# Mutating a minibinder against MntR

The target is the bacterial transcriptional regulator MntR: MTTPAAAPTPQRRRSAHDRTGVTESAEDYLERIYELIESKGYARVSDIAEALSLSRPSVSIMVQRLDKLGYLLYEKYRGLTLTPEGVRVAQAIRRRHAILTEFFELLGLPGEIVERDVEGVEHHVSQELLQRLESLVTHCRVNPEPLRAMLGQVSDAAPERGSAGSDA

The starting binder is: PSAFERFLNEQFEAFQRSAELRARARARANGGEEDEEDEEEDERMYREFLRREEELIRAERAQ

A model of the two together, with the target as the first chain:
């Protein structure tokens, strides 16, 4: 009659319908499949289900969708392989995550906030924005002083103390 | 994504949820054992859903 309290998902669930990018579910699958293959040499539906805390039926239909879209090859009982396109997409997703992480770290945010905020936005970043962020991060890595100076202003002028001195 | 893409993803997520509910109901009835006939039925349903999705995409692109 009663179900036990569901285990929390490993990441904070912002509503899926608020996301504007490519489906977060598909990107999570490709990234995790890539990681499984990288670490274990193979990925099976059961491995993916465990890693994402999802049911096997949910994983099975997504894997078949990704097969039809050309990102992986699925054969029942043999595990999965990524196509060259699937590898390129998975690597792009990992690179996006890394660029966003470095950008937020450059802003001086604590690691816990960085992890949470990267996960919250990474699926909504367009390729055009990502390219510009990558360029920005690269330049700030070799020339950090202007950003550091700007961050000092943000720390000194905490906006939420709500002073009446709001002026352009 | 476009409104069309969001519609497709919502339909896919609903289908996944339905598949999960059927799997849970069967597990309760069968003591957790998988049934080859049930797996074949699931595969047929997955193919049909994906075929319809492809048709919708094709119709949208013909615009």
């Amino acid at each position: 009659m009663t179900t036990p309290a569901a285990a929390p998902t490993p990441q904070r669930r912002r509503s899926a319908h608020d996301r504007t990018g490519v489906t977060e579910s598909a990107e999570d699958y490709l990234e995790r499949i890539y990681e499984l293959i990288e670490s274990k040499g193979y990925a099976r539906v059961s491995d993916i289900a465990e890693a994402l805390s999802l049911s096997r039926p949910s994983v099975s239909i997504m894997v078949q969708r990704l097969d039809k879209l050309g990102y992986l090859l699925y054969e029942k009982y043999r595990g999965l392989t990524l196509t060259p396109e699937g590898v390129r997409v998975a690597q792009a997703i990992r690179r996006r995550h890394a660029i966003l992480t470095e950008f937020f770290e450059l802003l001086g945010l604590p690691g816990e906030i960085v992890e949470r905020d990267v996960e919250g936005v990474e699926h909504h970043v367009s390729q055009e924005l990502l390219q510009r962020l990558e360029s920005l991060v690269t330049h700030c890595r070799v020339n950090p002083e202007p950003l550091r100076a700007m961050l000092g202003q943000v720390s000194d002028a905490a906006p939420e103390r709500g002073s009446a001195g709001s002026d352009a | 994504p476009s409104a069309f893409e969001r519609f497709l993803n919502e339909q896919f997520e609903a289908f996944q949820r339905s598949a999960e509910l059927r799997a849970r109901a069967r597990a309760r009835a069968n003591g957790g054992e998988e049934d080859e006939e049930d797996e074949e039925e699931d595969e047929r349903m997955y193919r049909e859903f994906l075929r319809r999705e492809e048709e919708l995409i094709r119709a949208e692109r013909a615009q």

Every structure and outcome here is computed by a model rather than measured.

1. True or false: with N9L+E20L+L50N, predicted binding falls below that of the parent (the best design so far, here the starting binder). Prediction: true, by a wide margin. The parent's Asn9 hydrogen-bonds to target Arg65, and its Glu20 to target Ser55 and Ser58, bonds a leucine side chain cannot make. Asn50 also replaces a leucine lying against the target's Ile61, Gln64, Arg65 and Lys68. The model finds no reliable placement for this candidate.

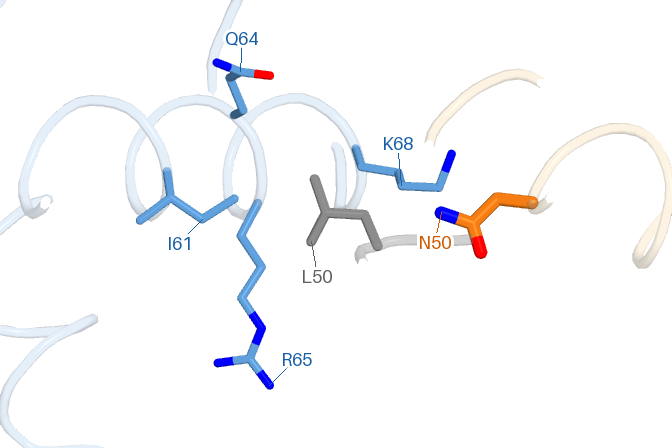
L50N on the parent's pose, with the old side chain gray, the new one orange, and target Ile61, Gln64, Arg65 and Lys68 blue. In every panel, a dashed line is a polar contact in that particular model; the text goes by what most predictions agree on, which may be fewer bonds.

2. How does E20R+E39Y+E53R compare with the parent? Prediction: it probably underperforms. Binder Glu39 has no steady contact, but Glu20 bonds to the two target serines and Glu53 forms a salt bridge with target Arg65. Arginines in their place may be repelled by this arginine-rich surface, though the pose is too uncertain to tell.

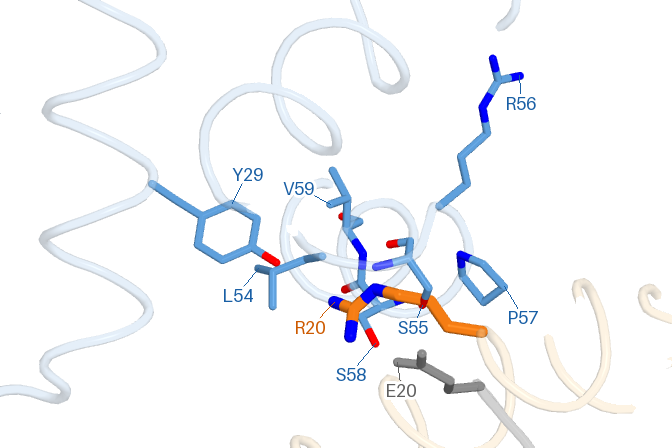
E20R on the parent's pose, near target Ser55, Arg56 and Ser58.

3. Should we expect E5Q+E55R to boost binding? Prediction: yes, a boost is likely, and this becomes the parent. Neither position, one on each helix, contacts the target steadily before or after. The binder shifts, losing Asn9's bond to target Arg65 and the packing of Gln16 and Leu50 against target Ile61. The contacts do not explain the gain.

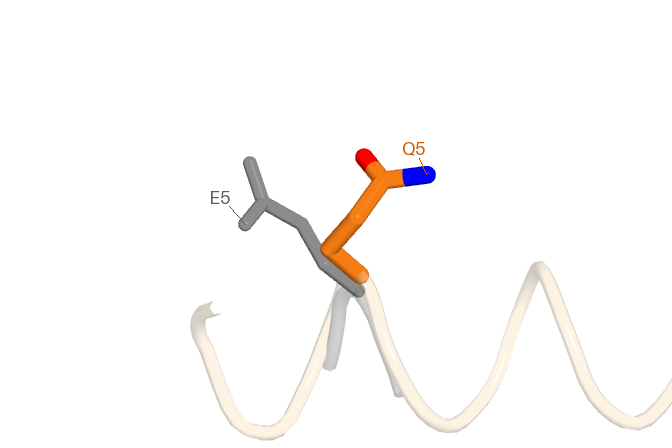
E5Q with both designs superimposed and no target residue close enough to draw.

4. True or false: F12Y+E20R+E34Q weakens predicted binding. Prediction: true, severely, with no dependable pose. Binder Phe12, on the first helix, rests against target Ile61, Met62 and Arg65, where an added hydroxyl may fit poorly. Glu20 is again replaced, and so is the loop's Glu34, which leans on target Pro57.

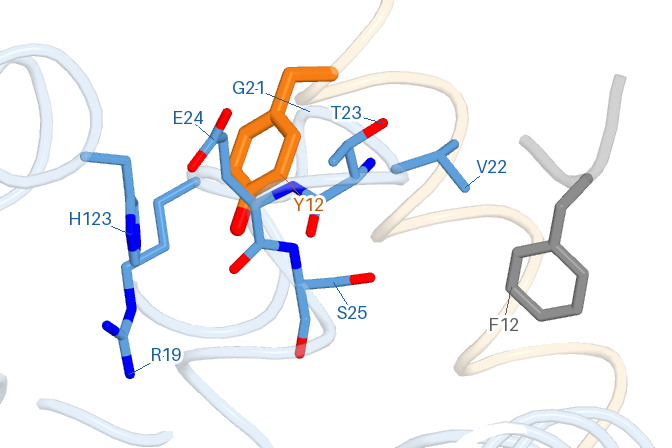
F12Y on the parent's pose, near target Thr23, Glu24 and Ser25.

5. How does Q16A+Y46L+L50Y measure up? Prediction: it probably falls far short of the parent. Binder Gln16 only grazes the target, but on the second helix Tyr46 packs against target Ile61 and Gln64 and hydrogen-bonds to the Arg65 backbone. Leucine has neither its ring nor its hydroxyl, while Tyr50 adds bulk where Leu50 meets target Lys68. The candidate's placement is unresolved.

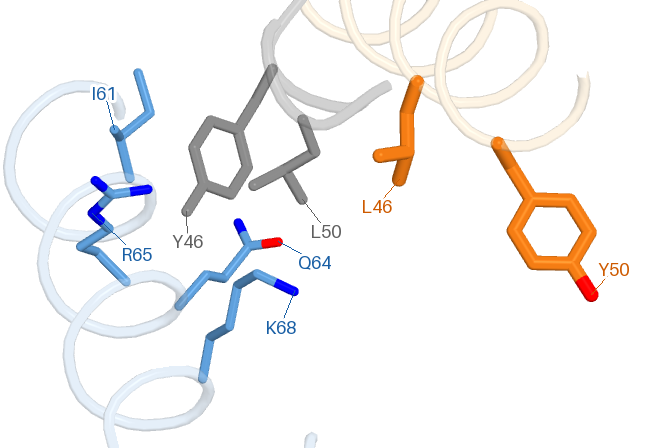
Y46L and L50Y on the parent's pose, with target Ile61, Gln64, Arg65 and Lys68.

6. Is F12K+R26M+E34Q likely to improve binding? Prediction: no, expect a steep decline and an uncertain pose. Binder Arg26 brushes target Pro57, and Glu34 rests on it. Lys12 is the likeliest culprit, since it brings a positive charge to a largely hydrophobic contact beside target Arg65.

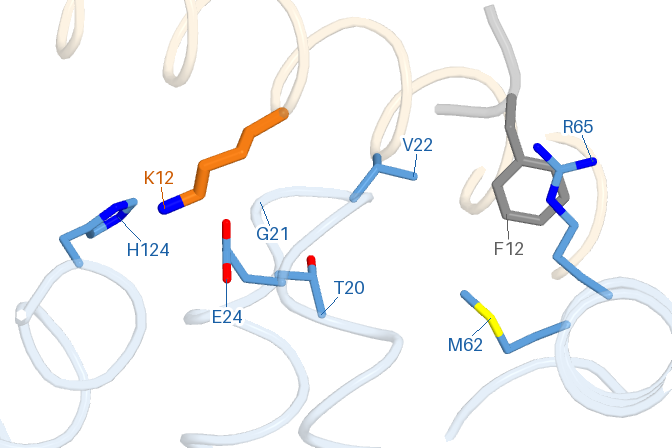
F12K on the parent's pose, near target Glu24, Met62 and Arg65.

7. True or false: Q16F+D42A+Y46L lowers predicted binding. Prediction: true, sharply. The binder gains a bulky ring at Gln16, which skims target Tyr29, Ser58 and Met62. It also trims Asp42, which touches target Pro57, and again loses Tyr46. With no trustworthy pose, these effects cannot be separated.

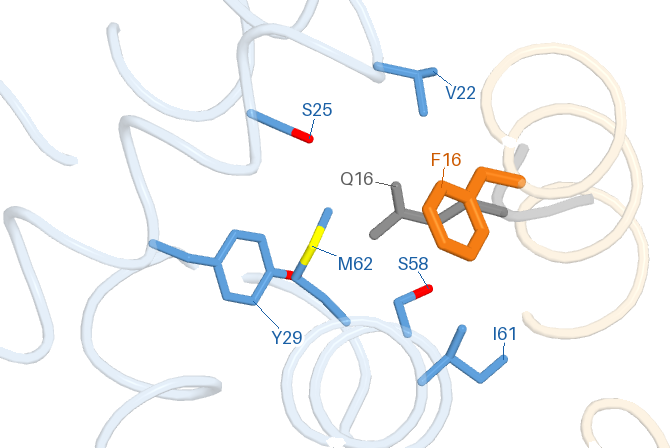
Q16F on the parent's pose, near target Tyr29, Ser58 and Met62.

8. How does F12D+R24Y+E43K fare against the parent? Prediction: probably far worse, without a settled pose. Binder Arg24 only skims target Leu54, as Glu43 does target Ser60 and Gln64. Asp12 could in principle pair with target Arg65, but a short, charged side chain seems a poor cover for Ile61 and Met62.

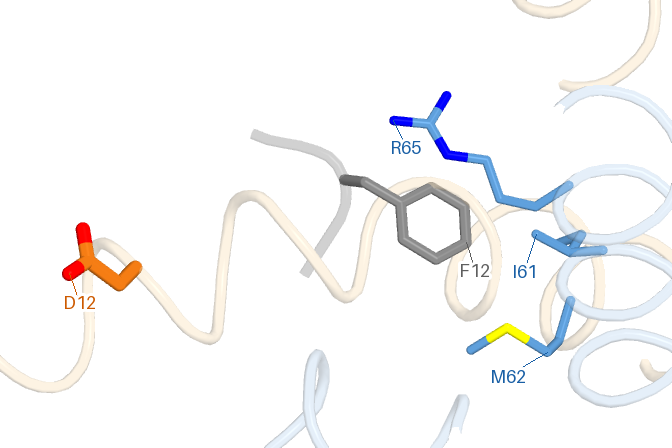
F12D on the parent's pose, with target Ile61, Met62 and Arg65.

9. Should L8F+E13K+E34D strengthen binding? Prediction: no, expect a large drop. Binder Leu8 and Glu13 make glancing contact with target Arg65 and Thr23, respectively, and Asp34 shortens the side chain that reaches target Pro57. The model cannot place the candidate reliably, and these modest contacts leave the size of the loss unexplained.

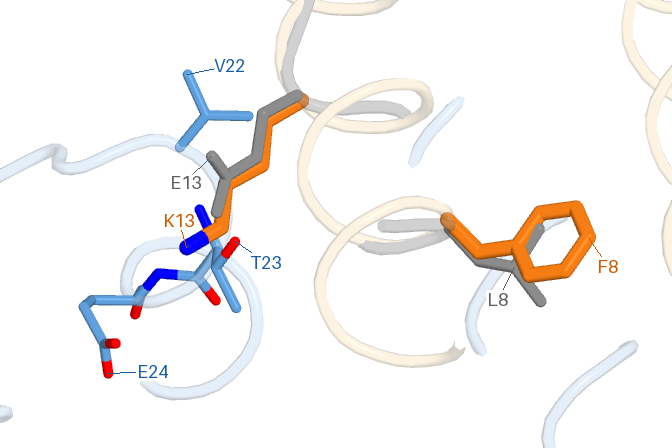
E13K and L8F on the parent's pose, near target Val22, Thr23 and Glu24.

10. True or false: A19M+E43F reduces predicted binding. Prediction: true, greatly, and the pose is uncertain. Binder Ala19 sits at the edge of target Ile61, and Glu43 beside the polar Ser60 and Gln64. Larger hydrophobic side chains may crowd these spots, but the parent's light contacts offer little evidence.

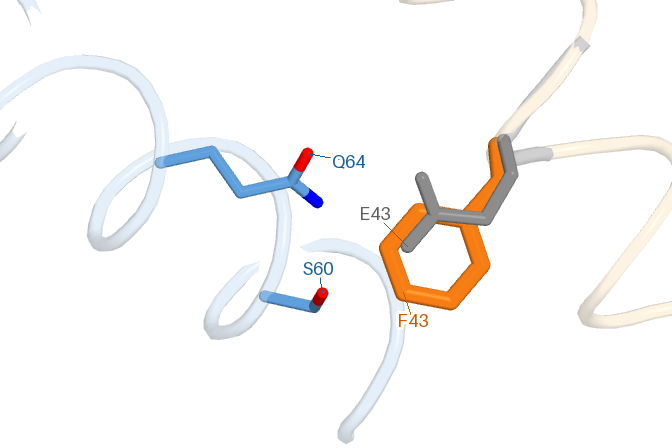
E43F on the parent's pose, with target Ser60 and Gln64.

11. How does F15W+E39K+Y46L compare? Prediction: it probably trails the parent badly, with no convincing placement. Binder Phe15 and Tyr46 both press on target Ile61, and one grows while the other shrinks. Glu39 forms a salt bridge with target Arg56 in this parent, so lysine would turn attraction into repulsion.

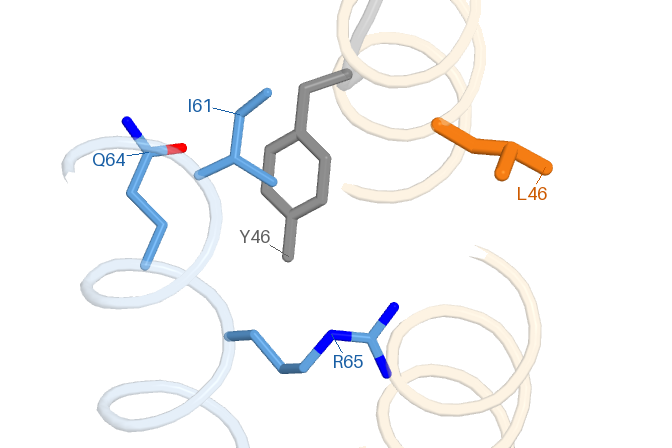
Y46L with target Ile61, Gln64 and Arg65.

12. Should we expect stronger binding from P1M+E10A+D42A? Prediction: yes, and it becomes the parent. Positions 1 and 10 have no steady contact before or after. Where Asp42 touched target Pro57, Ala42 reaches both Pro57 and Ile61, a nonpolar patch that plausibly prefers a methyl group to a charge. As the pose shifts, binder Gln16 regains target Ile61, while Glu34 meets target Ser55 and hydrogen-bonds to the Arg56 backbone. No mutation earns sole credit, but D42A now looks a less likely cause of candidate 7's decline.

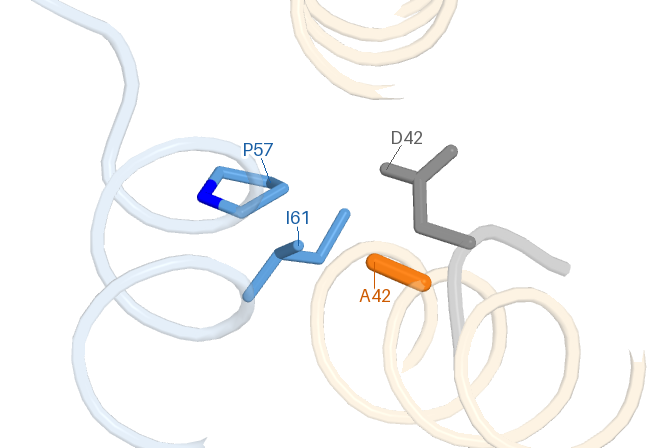
D42A with target Pro57 and Ile61.

13. True or false: E20R+E39I+Y46F leaves predicted binding below the parent's. Prediction: true, far below, with the pose in doubt. The binder gives up Glu20, which hydrogen-bonds to target Ser55's side chain and backbone, and Glu39, which pairs with target Arg56. Phe46 keeps the ring that meets target Ile61, Gln64 and Arg65, so the two lost acids are the stronger suspects.

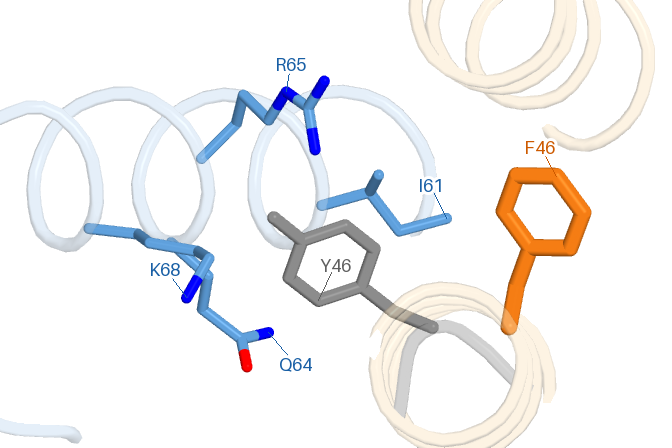
Y46F on the parent's pose, with target Ile61, Gln64, Arg65 and Lys68.

14. How does Q16A+Y46L stand against the parent? Prediction: it probably does much worse, with no reliable pose. Binder Gln16 now hydrogen-bonds to target Ser58's side chain and backbone and packs on Ile61. Alanine cannot make those side-chain bonds, and Leu46 probably covers less of Ile61. The pair also appeared in candidate 5, and here it does harm without L50Y.

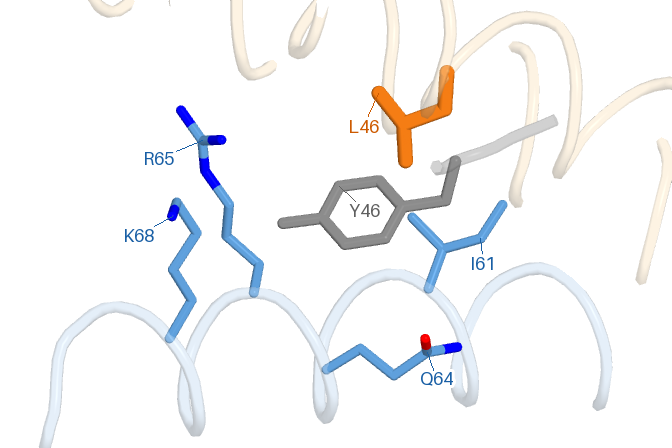
Y46L on the parent's pose, near target Ile61, Gln64 and Arg65.

15. Is Q16N+D38E likely to boost binding? Prediction: no, expect a large decline and an unresolved pose. Both mutations preserve chemistry but change length by one carbon. Binder Asp38 only brushes target Pro57, so the likelier problem is Asn16 falling short of target Ser58.

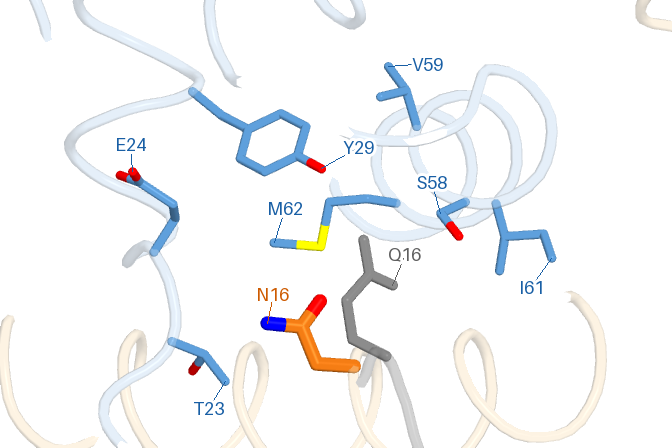
Q16N near target Tyr29, Ser58, Ile61 and Met62.

16. True or false: A19I+D38A+L50E weakens predicted binding. Prediction: false, it binds better and replaces the parent. Binder Ala19 grazed target Ile61, whereas Ile19 packs against Pro57, a natural partner for a hydrophobic side chain. Ala38 skims Pro57 as Asp38 did. Glu50 turns Leu50's packing on target Lys68 into a salt bridge, and the pose shifts to bring binder Asn9 and Glu13 onto target Thr23. Any of these could contribute.

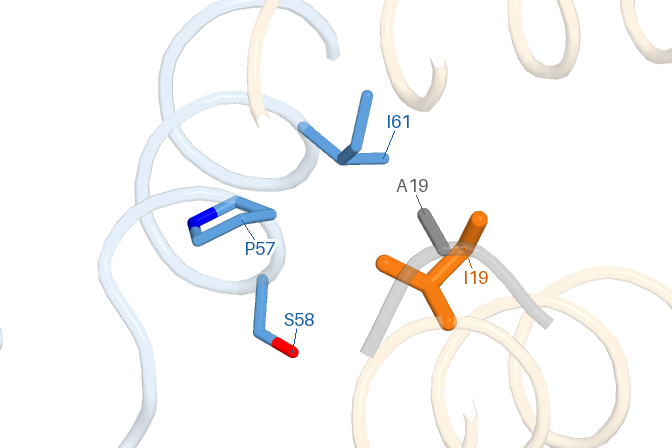
A19I with target Pro57, Ser58 and Ile61.

Candidate 16 is the best overall, carrying P1M+E5Q+E10A+A19I+D38A+D42A+L50E+E55R. It is predicted to bind far better than the starting design, with a confidently modelled interface.

Its sequence is: MSAFQRFLNAQFEAFQRSIELRARARARANGGEEDEEAEEEAERMYREFERREERLIRAERAQ

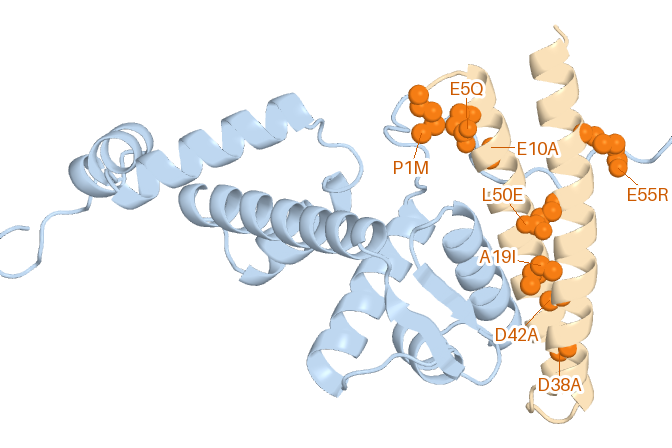
The final complex, with the target pale blue, the binder pale orange and side chains that differ from the start as orange spheres.

So what does MntR want? Mutations always came in groups, so preferences at single positions are inferences. The predictions favor a hydrophobic center: binder Phe12, Phe15 and Tyr46 around target Ile61, and compact nonpolar Ile19, Ala23 and Ala42 against target Pro57.

Around that center, they favor acids facing the target's positive charges: binder Glu39 with Arg56, Glu43 with Lys76, Glu50 with Lys68 and Glu53 with Arg65. Binder Glu20 supplies hydrogen bonds to target Ser55 and Ser58, and Glu34 bonds to the Arg56 backbone.

The predictions argue against reversing those charges, putting a charge at binder position 12, or swapping Tyr46 for leucine. Every candidate that replaces Phe12, Gln16, Glu20, Glu34, Glu39 or Tyr46 fares worse, so the cautious choice is to keep them, even Gln16, which has no steady contact in the final model.